The target is a DUF995 domain-containing protein from Pseudomonadota, and the chain studied may be one domain of it. The binder is a nanobody, a single antibody domain that reaches its target mainly through three loops, CDR1, CDR2 and CDR3. Everything said here about structure and binding comes from computer prediction; nothing has been measured. Residues are numbered sequentially along each chain as shown.

Target sequence: MLYARNAIFIALFTATSVLAQGGVPQAPVNLKEAEAKGLQRLSVEDLKAFIPGTHEVKGTTGKSTKYFKPDGGFERKGFKDFTGSWRFEEGKNAYCLDVYKKKGLNKTCFAVFRAPEGNYYFDYDLENGFYSHTWTPAKAE

The site on the target combines strands and loops. The strands contribute G72, G73, T83, G84, S85, W86, R87, F88, D98, Y100 and L105, while the loops add P70, D71, G104 and a run of three lysines, K101 to K103. The surface therefore offers an exposed aromatic ring at Y100, small residues around G72 and G84, and charges of both signs.

Starting binder sequence: QVQLQESGGGLVQAGGSLRLSCAASGSLSSLYRMGWYRQAPGKQREFVAISTPGLTLYAGSVKGRFTISRDNAKNTVYLQMNSLEPEDTAVYYCNVISYGSEYWGQGTQVTVSA

Predicted starting complex, target first:
């Protein structure tokens, strides 16, 4: 019986519990932290492979779904719902959303950063910085 | 690729009306958003109006004076501009979004004289 490893088992259990509960990476607070964590910014070519389709989005307190429709329509469901349109902004290696408002459009453009391990992605609002949510690749069809 | 052809610009006196048209052609599988932007000399291009499935939006400065409409069978969007003011003088650009791509027309000049 290998009780000589009780301290290792307790430490492993503690470390395993922390890792299991903290498995979803947190968004960086700024570009300096993103660089330090080894996040890679997607090129527009990468965005063209990544963006179309339906994505699961996870925050610390909830889930939502982003729908990037083939016709150029955009929807988000599960947080405050909204509709709009999406497009690539090739000159900035970004994509843009126009969120429909009562008296016009709210345009927001994003870079997307990928975590170095796994399939976790973060929106970087070009004007306002990182959002706290993570999202994964579009569901396979 | 989508090609856009604007028409209907010109010179008009204040209080007058014009109707702009924009016909989309080319590799058209689905046109989600069709609309109009404008750019006055020395200013940035600004939103005027858009039409999407189930939603029509106007810039506050033109609401009540301008009306956007679309003919999906012809892939054409229209802008009826009434009660024109000198401040409406600009190059008006047709804009279309389809399949994550954005397309622009060459622009048509609208000049409103006092």
């Amino acid at each position: 019986m290998l009780y000589a490893r009780n301290a290792i088992f307790i430490a492993l259990f503690t470390a395993t519990s922390v890792l299991a509960q903290g498995g979803v990476p947190q968004a960086p607070v700024n570009l300096k932290e993103a660089e330090a964590k080894g996040l890679q910014r997607l090129s527009v070519e990468d965005l063209k492979a990544f963006i179309p389709g339906t994505h699961e989005v996870k925050g610390t307190t909830g889930k939502s779904t982003k729908y990037f429709k083939p016709d150029g329509g955009f929807e988000r469901k599960g947080f405050k719902d909204f509709t709009g349109s999406w497009r690539f902004e090739e000159g900035k290696n970004a994509y843009c959303l126009d969120v429909y408002k009562k008296k016009g459009l709210n345009k927001t453009c994003f870079a997307v950063f990928r975590a170095p391990e796994g399939n976790y992605y973060f929106d970087y609002d070009l004007e306002n910085g990182f959002y706290s949510h993570t999202w994964t690749p579009a569901k396979a069809e | 690729q989508v090609q856009l052809q604007e028409s209907g610009g010109g010179l008009v006196q204040a209080g007058g009306s014009l109707r702009l048209s924009c016909a989309a052609s080319g590799s058209l599988s689905s046109l989600y958003r069709m609309g109009w932007y404008r750019q006055a000399p020395g200013k940035q291009r600004e939103f005027v109006a858009i039409s999407t499935p189930g939603l029509t939006l106007y810039a506050g400065s033109v609401k009540g004076r301008f009306t956007i409409s679309r003919d999906n069978a012809k892939n054409t969007v229209y802008l009826q501009m009434n009660s024109l003011e000198p401040e409406d003088t600009a190059v008006y650009y047709c804009n279309v979004i389809s399949y994550g791509s954005e397309y622009w027309g060459q622009g048509t000049q609208v000049t409103v004289s006092a």

In the starting model, CDR1 places Y32 against target residues D71, G72, G73 and S85, and R33 near D98. CDR2 covers target Y100 with I50, T52, L55 and L57. CDR3 runs past P70, D71, R87 and F88. Each candidate below changes the incumbent, meaning the best design so far.

## I97L

Binder residue I97 sits in CDR3 and packs on target R87. What happens if leucine takes its place?

Predicted binding is essentially unchanged, so the incumbent stays as it was. L97 keeps the packing on R87, and elsewhere binder L57 gains a contact with target G104. Isoleucine and leucine are equally greasy and alike in size, which probably explains why the swap matters so little here.

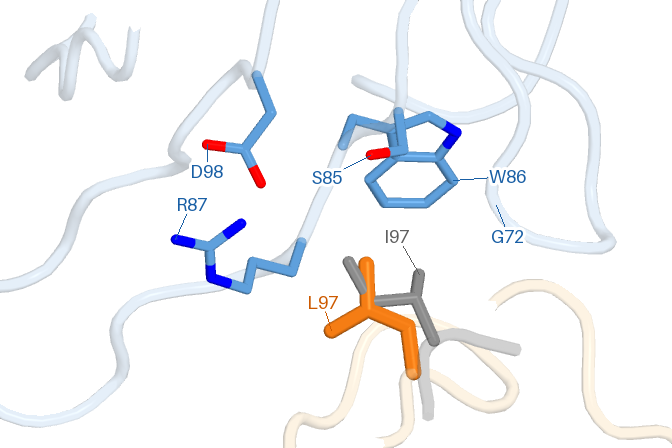
I97L, with the old side chain in gray, the new one in orange and target residues including S85, R87 and D98 in blue. Throughout, dashed lines are the polar contacts of just the one model drawn; a bond that most other predictions lack is treated as absent in the text.

## Y99F + G100W

Two neighbors in CDR3 change together. Y99 packs on target P70, and its backbone hydrogen-bonds with the backbones of P70 and D71; G100 makes a backbone hydrogen bond with F88. Can this stretch take phenylalanine and tryptophan?

This candidate ranks lower than the incumbent, which is kept. The model offers no dependable pose, so the fate of the old contacts is unknown. One likely difficulty is size, since tryptophan puts a very large side chain where glycine has none, but the pair cannot be separated.

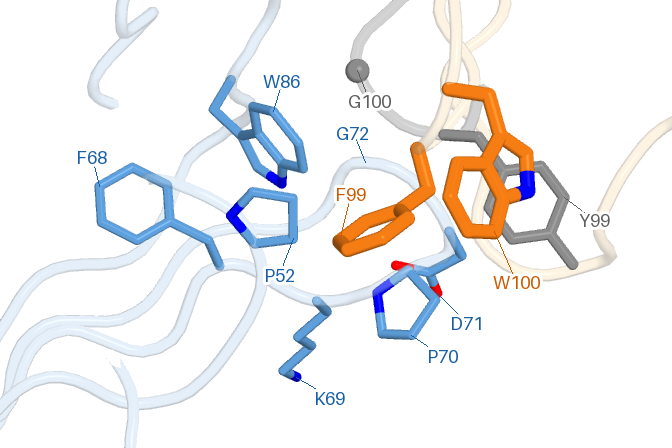
Y99F and G100W laid onto the earlier design's pose, near target residues P70, D71 and W86.

## Y32L + L57T + G100Y

Now one substitution falls in each CDR. Y32 packs on D71, G72, G73 and S85 of the target, and its side chain hydrogen-bonds to the backbone of G84. L57 packs on target Y100, and G100 holds its backbone bond with F88. Does the binder tolerate leucine, threonine and tyrosine at these places?

Predicted binding is reduced, and the substitutions are dropped. No reliable arrangement emerges from which to read new contacts. Leucine has neither the ring nor the hydroxyl of Y32, a plausible loss, yet the other two changes could be just as responsible.

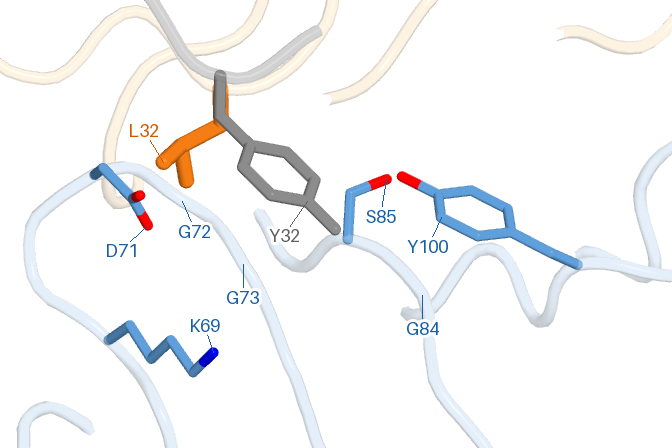
Y32L laid onto the earlier design's pose, near target residues D71, G73, G84 and S85.

## I97V + Y99R + E102R

All three substitutions lie in CDR3. I97 packs on target R87, Y99 lies against P70, and E102 forms a salt bridge with R87 while sitting close to the like-charged E89. What follows from valine at 97 and arginine at both 99 and 102?

The candidate is predicted to destabilize the complex, and the incumbent remains. Its pose is too uncertain to show what replaces the old contacts. At position 102 the change swaps a negative charge for a positive one beside R87, which would be expected to repel, though the trio hides how much each member contributes.

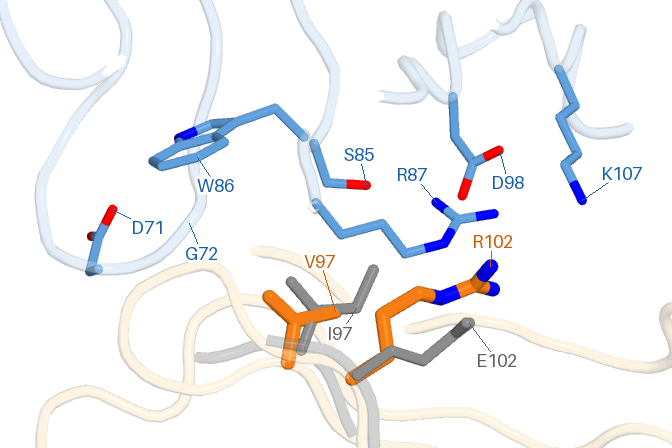
I97V and E102R laid onto the earlier design's pose, near target residues S85, R87 and D98.

## I50R

I50, in CDR2, packs on the ring of target Y100. Could a long, positively charged arginine do the job instead?

Predicted affinity is lower, and I50 stays. This substitution stands alone, so the drop belongs to it, although the model gives no trustworthy view of where R50 goes. The probable reason is polarity: a charged side chain is a poor replacement for a greasy one against an aromatic ring.

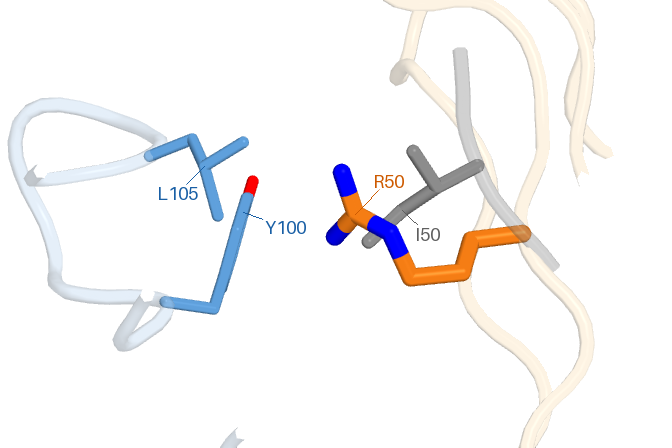
I50R, near target residues Y100 and L105.

## Y99A

Y99 returns, this time by itself. In the incumbent its side chain packs on target P70, and its backbone bonds with both P70 and D71. What becomes of the complex when the side chain is cut back to alanine?

Predicted binding is greatly improved, and Y99A is carried forward. A99 keeps a backbone hydrogen bond with D71, while the packing on P70 and the backbone bond to that residue disappear. The listed contacts shrink, so they do not account for the gain; perhaps the bulky ring was a poor fit here.

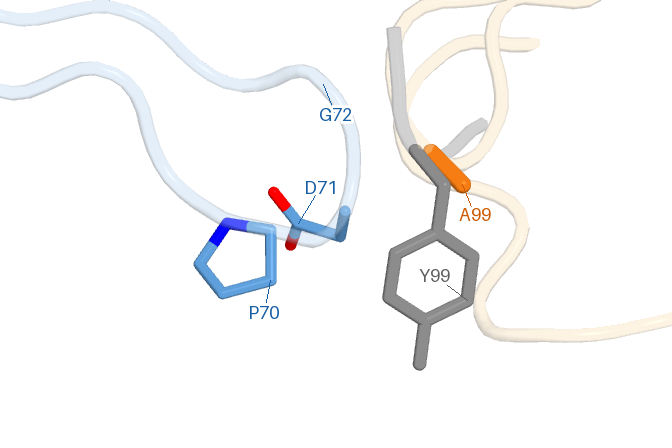
Y99A, near target residues P70, D71 and G72.

## L57I + A99V + G100Q

Starting from the design with A99, three positions move. L57 now packs on target Y100 and G104, A99 bonds through its backbone with D71, and G100 does the same with F88. Will isoleucine, valine and glutamine preserve this?

The candidate ranks far lower, so A99 remains along with L57 and G100. No convincing pose is available to trace the contacts. Both CDR3 changes add bulk, where the smaller A99 has just been favored and G100 has no side chain at all. That may be the trouble, but L57I cannot be cleared.

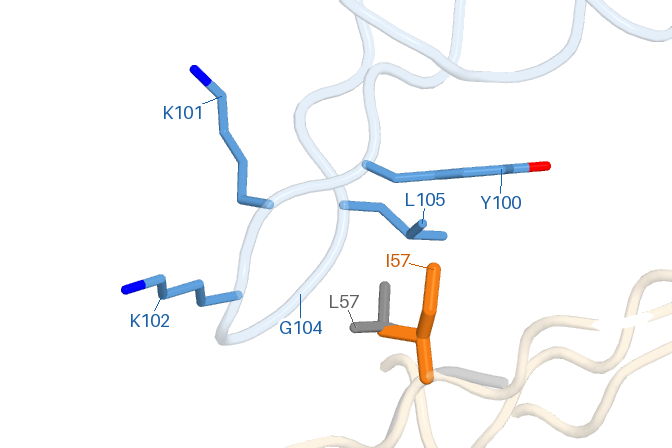
L57I laid onto the earlier design's pose, near target residues Y100, K101 and G104.

## S98Y

S98 is a small CDR3 residue with only marginal contact with target D71. Does a large aromatic side chain find more to hold?

It is predicted to impair binding, and S98 is retained for now. Y98 touches D71 no more firmly than serine did. Binder I97 gains packing on R87, but A99 loses its backbone hydrogen bond with D71. The added ring thus appears to bring little contact of its own while disturbing its neighbor.

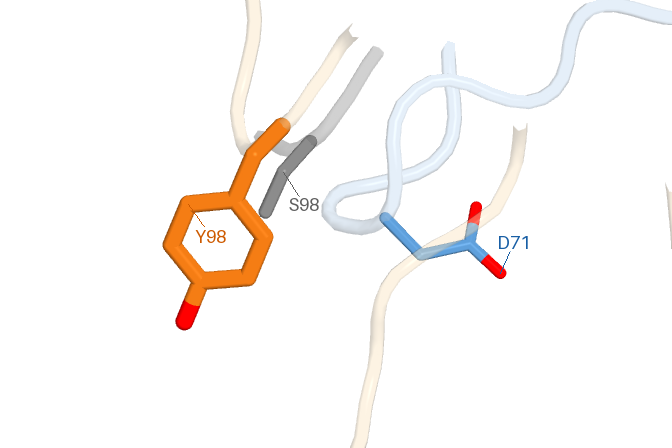
S98Y, near target residue D71.

## L55I + I97L + S98Y

S98Y appears again, now joined by L55I in CDR2 and I97L in CDR3. In the incumbent, L55 packs on target Y100, I97 on S85, and S98 has its slight contact with D71. Does the company change the result?

It does: predicted binding is improved, and all three substitutions join the incumbent. I55 packs on K101 and K102 as well as Y100, L97 reaches R87, and Y98 now packs on P70 and D71. Y32 adds a backbone hydrogen bond with D71 and packing on G84, while A99 switches its backbone bond from D71 to P70. There are losses too, namely R33's hydrogen bond to S85 and F47's packing on L105. S98Y alone did not help, so the benefit seems to depend on the combination, perhaps through the wider packing.

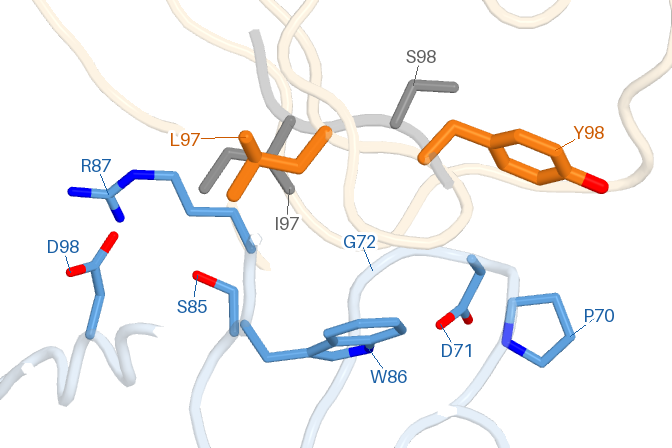
I97L and S98Y, near target residues P70, D71, S85 and R87.

## Y32F + Y98K

Y32 packs on D71, G72, G73, G84 and S85, with a backbone bond to D71; Y98 packs on P70 and D71. Phenylalanine at 32 removes only a hydroxyl, while lysine at 98 trades a ring for a positive charge. Is the pair acceptable?

Predicted affinity is much lower, and both tyrosines stay. The new contacts cannot be read with confidence. Lysine might have been drawn to the negative D71, but any such attraction evidently does not rescue the pair. Whether the missing hydroxyl or the missing ring costs more is left open.

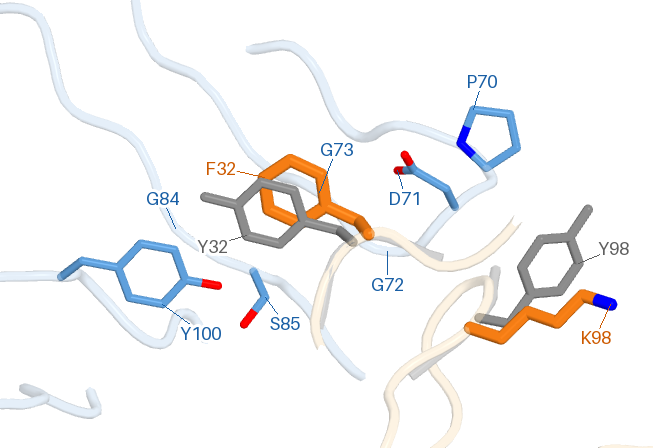
Y32F and Y98K, near target residues P70, D71, G84 and S85.

## I55L + Y98G + A99P

Here I55 goes back to leucine, while Y98 and A99 become glycine and proline. The incumbent has I55 on Y100, K101 and K102, Y98 on P70 and D71, and A99 in a backbone hydrogen bond with P70. How much of this can be given up?

The complex is predicted to be strongly destabilized, and nothing is carried forward. No credible pose survives for comparison. Glycine has no side chain with which to pack on P70 and D71, a likely part of the loss, but the three effects are entangled.

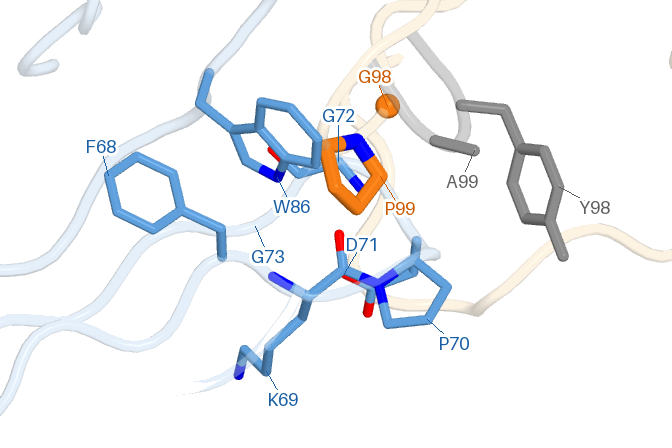
Y98G and A99P laid onto the earlier design's pose, near target residues P70, D71 and G72.

## Y32R

This time Y32 changes alone. Can arginine, long and positively charged, replace the tyrosine that lies over D71, G72, G73, G84 and S85?

No: predicted binding is sharply reduced, and Y32 is kept. With no other substitution present, the penalty is attributable to this position. The model leaves the placement of R32 unsettled. Even with the negative D71 nearby, a positive charge does not seem to make up for the lost aromatic ring.

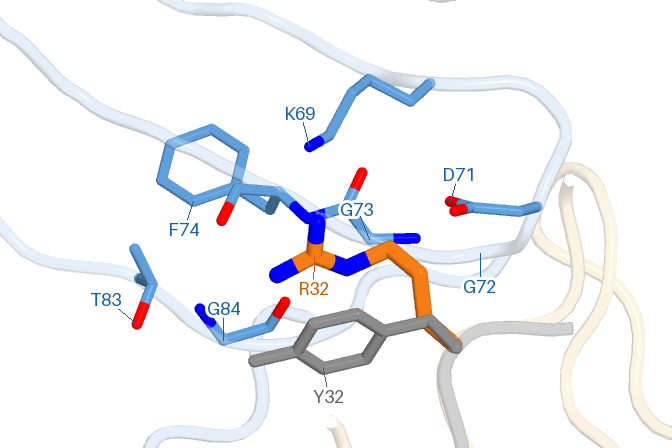
Y32R laid onto the earlier design's pose, near target residues D71, G72, G73 and G84.

## L31S + R33Y + I50M

Two CDR1 residues and one in CDR2 change. L31 has only faint contact with target D71, whereas R33 and I50 both pack on Y100. Do serine, tyrosine and methionine suit these places?

This candidate ranks well below the incumbent, which is unchanged. Its interface is not predicted confidently enough to describe. R33Y removes a positive charge from a region that includes the negative D98, which may hurt, but neither it nor its companions can be singled out.

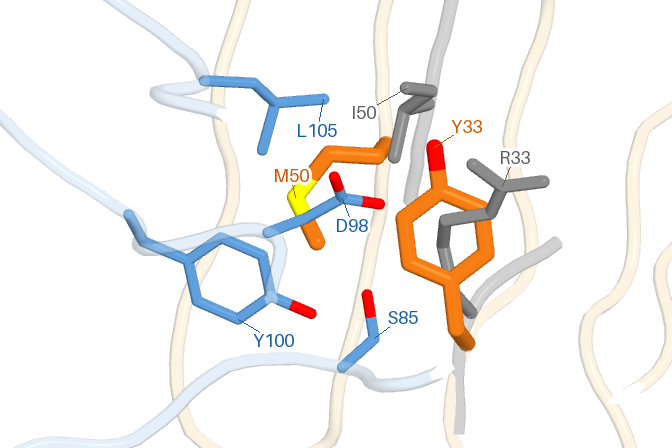
R33Y and I50M, near target residues S85, D98 and Y100.

## Y32S

Serine keeps a hydroxyl at position 32 but has no ring. Is the hydroxyl enough?

Apparently not, since the substitution is predicted to impair binding severely, and Y32 stays. S32 has just a trace of contact with D71 in place of the broad packing and the backbone bond. R33 leaves Y100, regaining its hydrogen bond to S85 but coming close to the like-charged R87. F47 regains packing on L105, while I55 loses K101 and L57 loses G104. The small side chain probably cannot fill the space the tyrosine occupied.

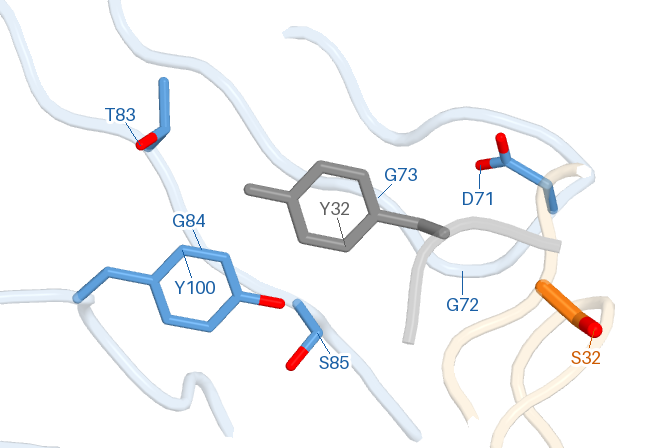
Y32S, near target residues D71, G73, G84 and S85.

## R33I + I50R

The arginine at 33 becomes isoleucine, and the isoleucine at 50 becomes arginine. Both originals pack on target Y100. Does it matter which position carries the charge?

In this model it does: the candidate ranks far lower, and the incumbent holds. The pose is too doubtful to follow either side chain. I50R already lowered predicted affinity by itself in an earlier background, so a charge at 50 is a likely contributor; the share due to R33I is unknown.

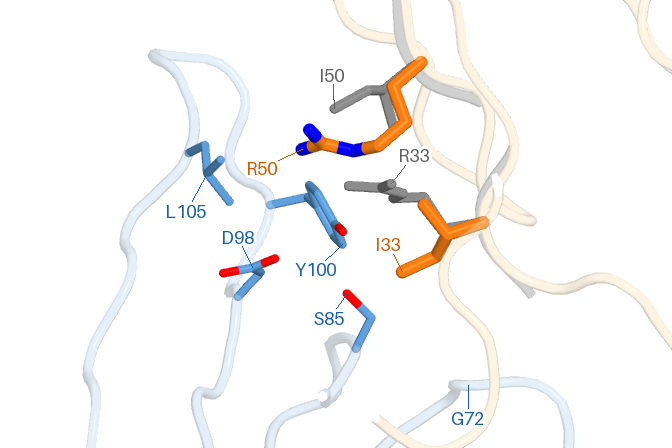
R33I and I50R laid onto the earlier design's pose, near target residues D98, Y100 and L105.

## R33K + L57P

R33 packs on target Y100, and L57 packs on Y100 and G104. Lysine keeps the positive charge at 33, whereas proline puts a rigid residue at 57. What does the pair do?

It is predicted to stabilize the complex further, and both substitutions are carried forward. K33 still packs on Y100, and P57 touches K101 in addition to Y100 and G104. F47 gains packing on K103 and G104, and the backbone of Y58 forms a hydrogen bond with K102. The broader contact along the 101 to 104 loop may explain the gain, which cannot be divided between the two.

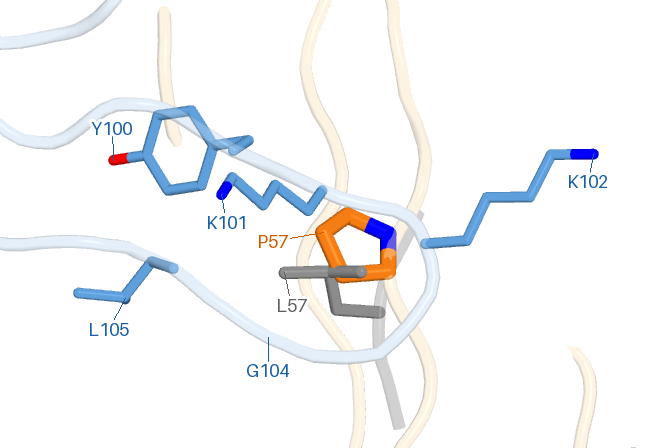
L57P, near target residues Y100, K101, K102 and G104.

## Y32D + L97T

With K33 and P57 in place, Y32 packs on D71, G73, G84 and S85 and bonds to D71 through its backbone, while L97 packs on R87. Can aspartate and threonine stand in?

Predicted binding falls steeply, and neither is kept. No clear picture of the altered interface results. Aspartate would bring a negative charge toward the negative D71, an expected source of repulsion, though L97T may add to the damage.

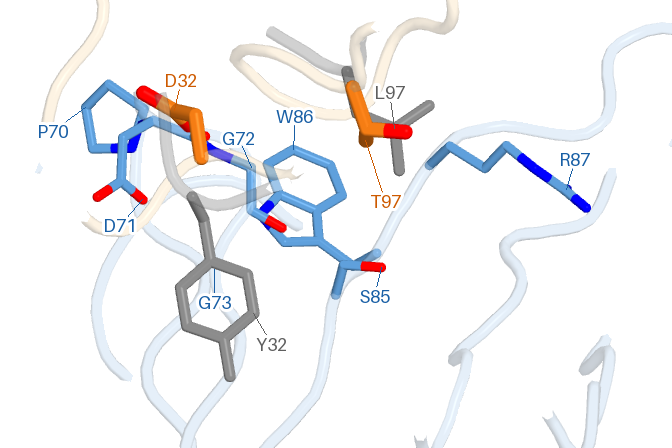
Y32D and L97T laid onto the earlier design's pose, near target residues D71, G73, S85 and R87.

## The design that stands

The overall best is the incumbent carrying R33K + L55I + L57P + I97L + S98Y + Y99A, and its predicted binding is greatly improved over the start.

Final binder sequence: QVQLQESGGGLVQAGGSLRLSCAASGSLSSLYKMGWYRQAPGKQREFVAISTPGITPYAGSVKGRFTISRDNAKNTVYLQMNSLEPEDTAVYYCNVLYAGSEYWGQGTQVTVSA

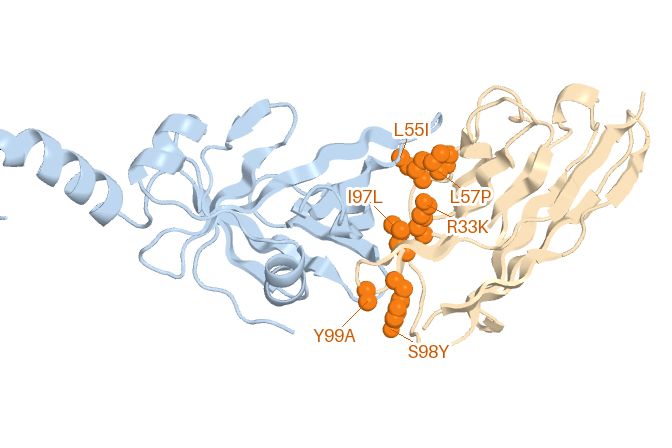
The whole final complex, with the target in pale blue, the binder in pale orange and the side chains that differ from the start as orange spheres.

## What this target wants from a binder

The predictions favor a tyrosine at position 32, set against D71, G73, G84 and S85. Arginine and serine each fail there alone, and leucine, phenylalanine and aspartate fail in company, so neither charge nor a small polar group appears to replace the ring.

Around target Y100, they favor a greasy residue at 50, where arginine alone is harmful, and a positive one at 33, where arginine and lysine both appear in successful designs. Tyrosine and isoleucine at 33 were tried only alongside changes at 50, so that preference is less certain. Isoleucine at 55 and proline at 57 extend the contact toward the lysine loop, but each arrived with partners and has no proven separate effect.

In CDR3, the clearest lesson is a small residue at 99: alanine in place of tyrosine gives a large predicted gain by itself. Larger residues there do poorly, though always in combinations. Tyrosine at 98 is favored only together with L55I and I97L, because alone it lowers the ranking. Leucine serves at 97 for packing on R87, about as well as isoleucine in the one direct comparison. Glycine at 100 is best left alone, since every design that replaced it ranked lower, although never as a single change. Reversing the charge at 102, opposite R87, also looks unwise, on the evidence of one mixed candidate.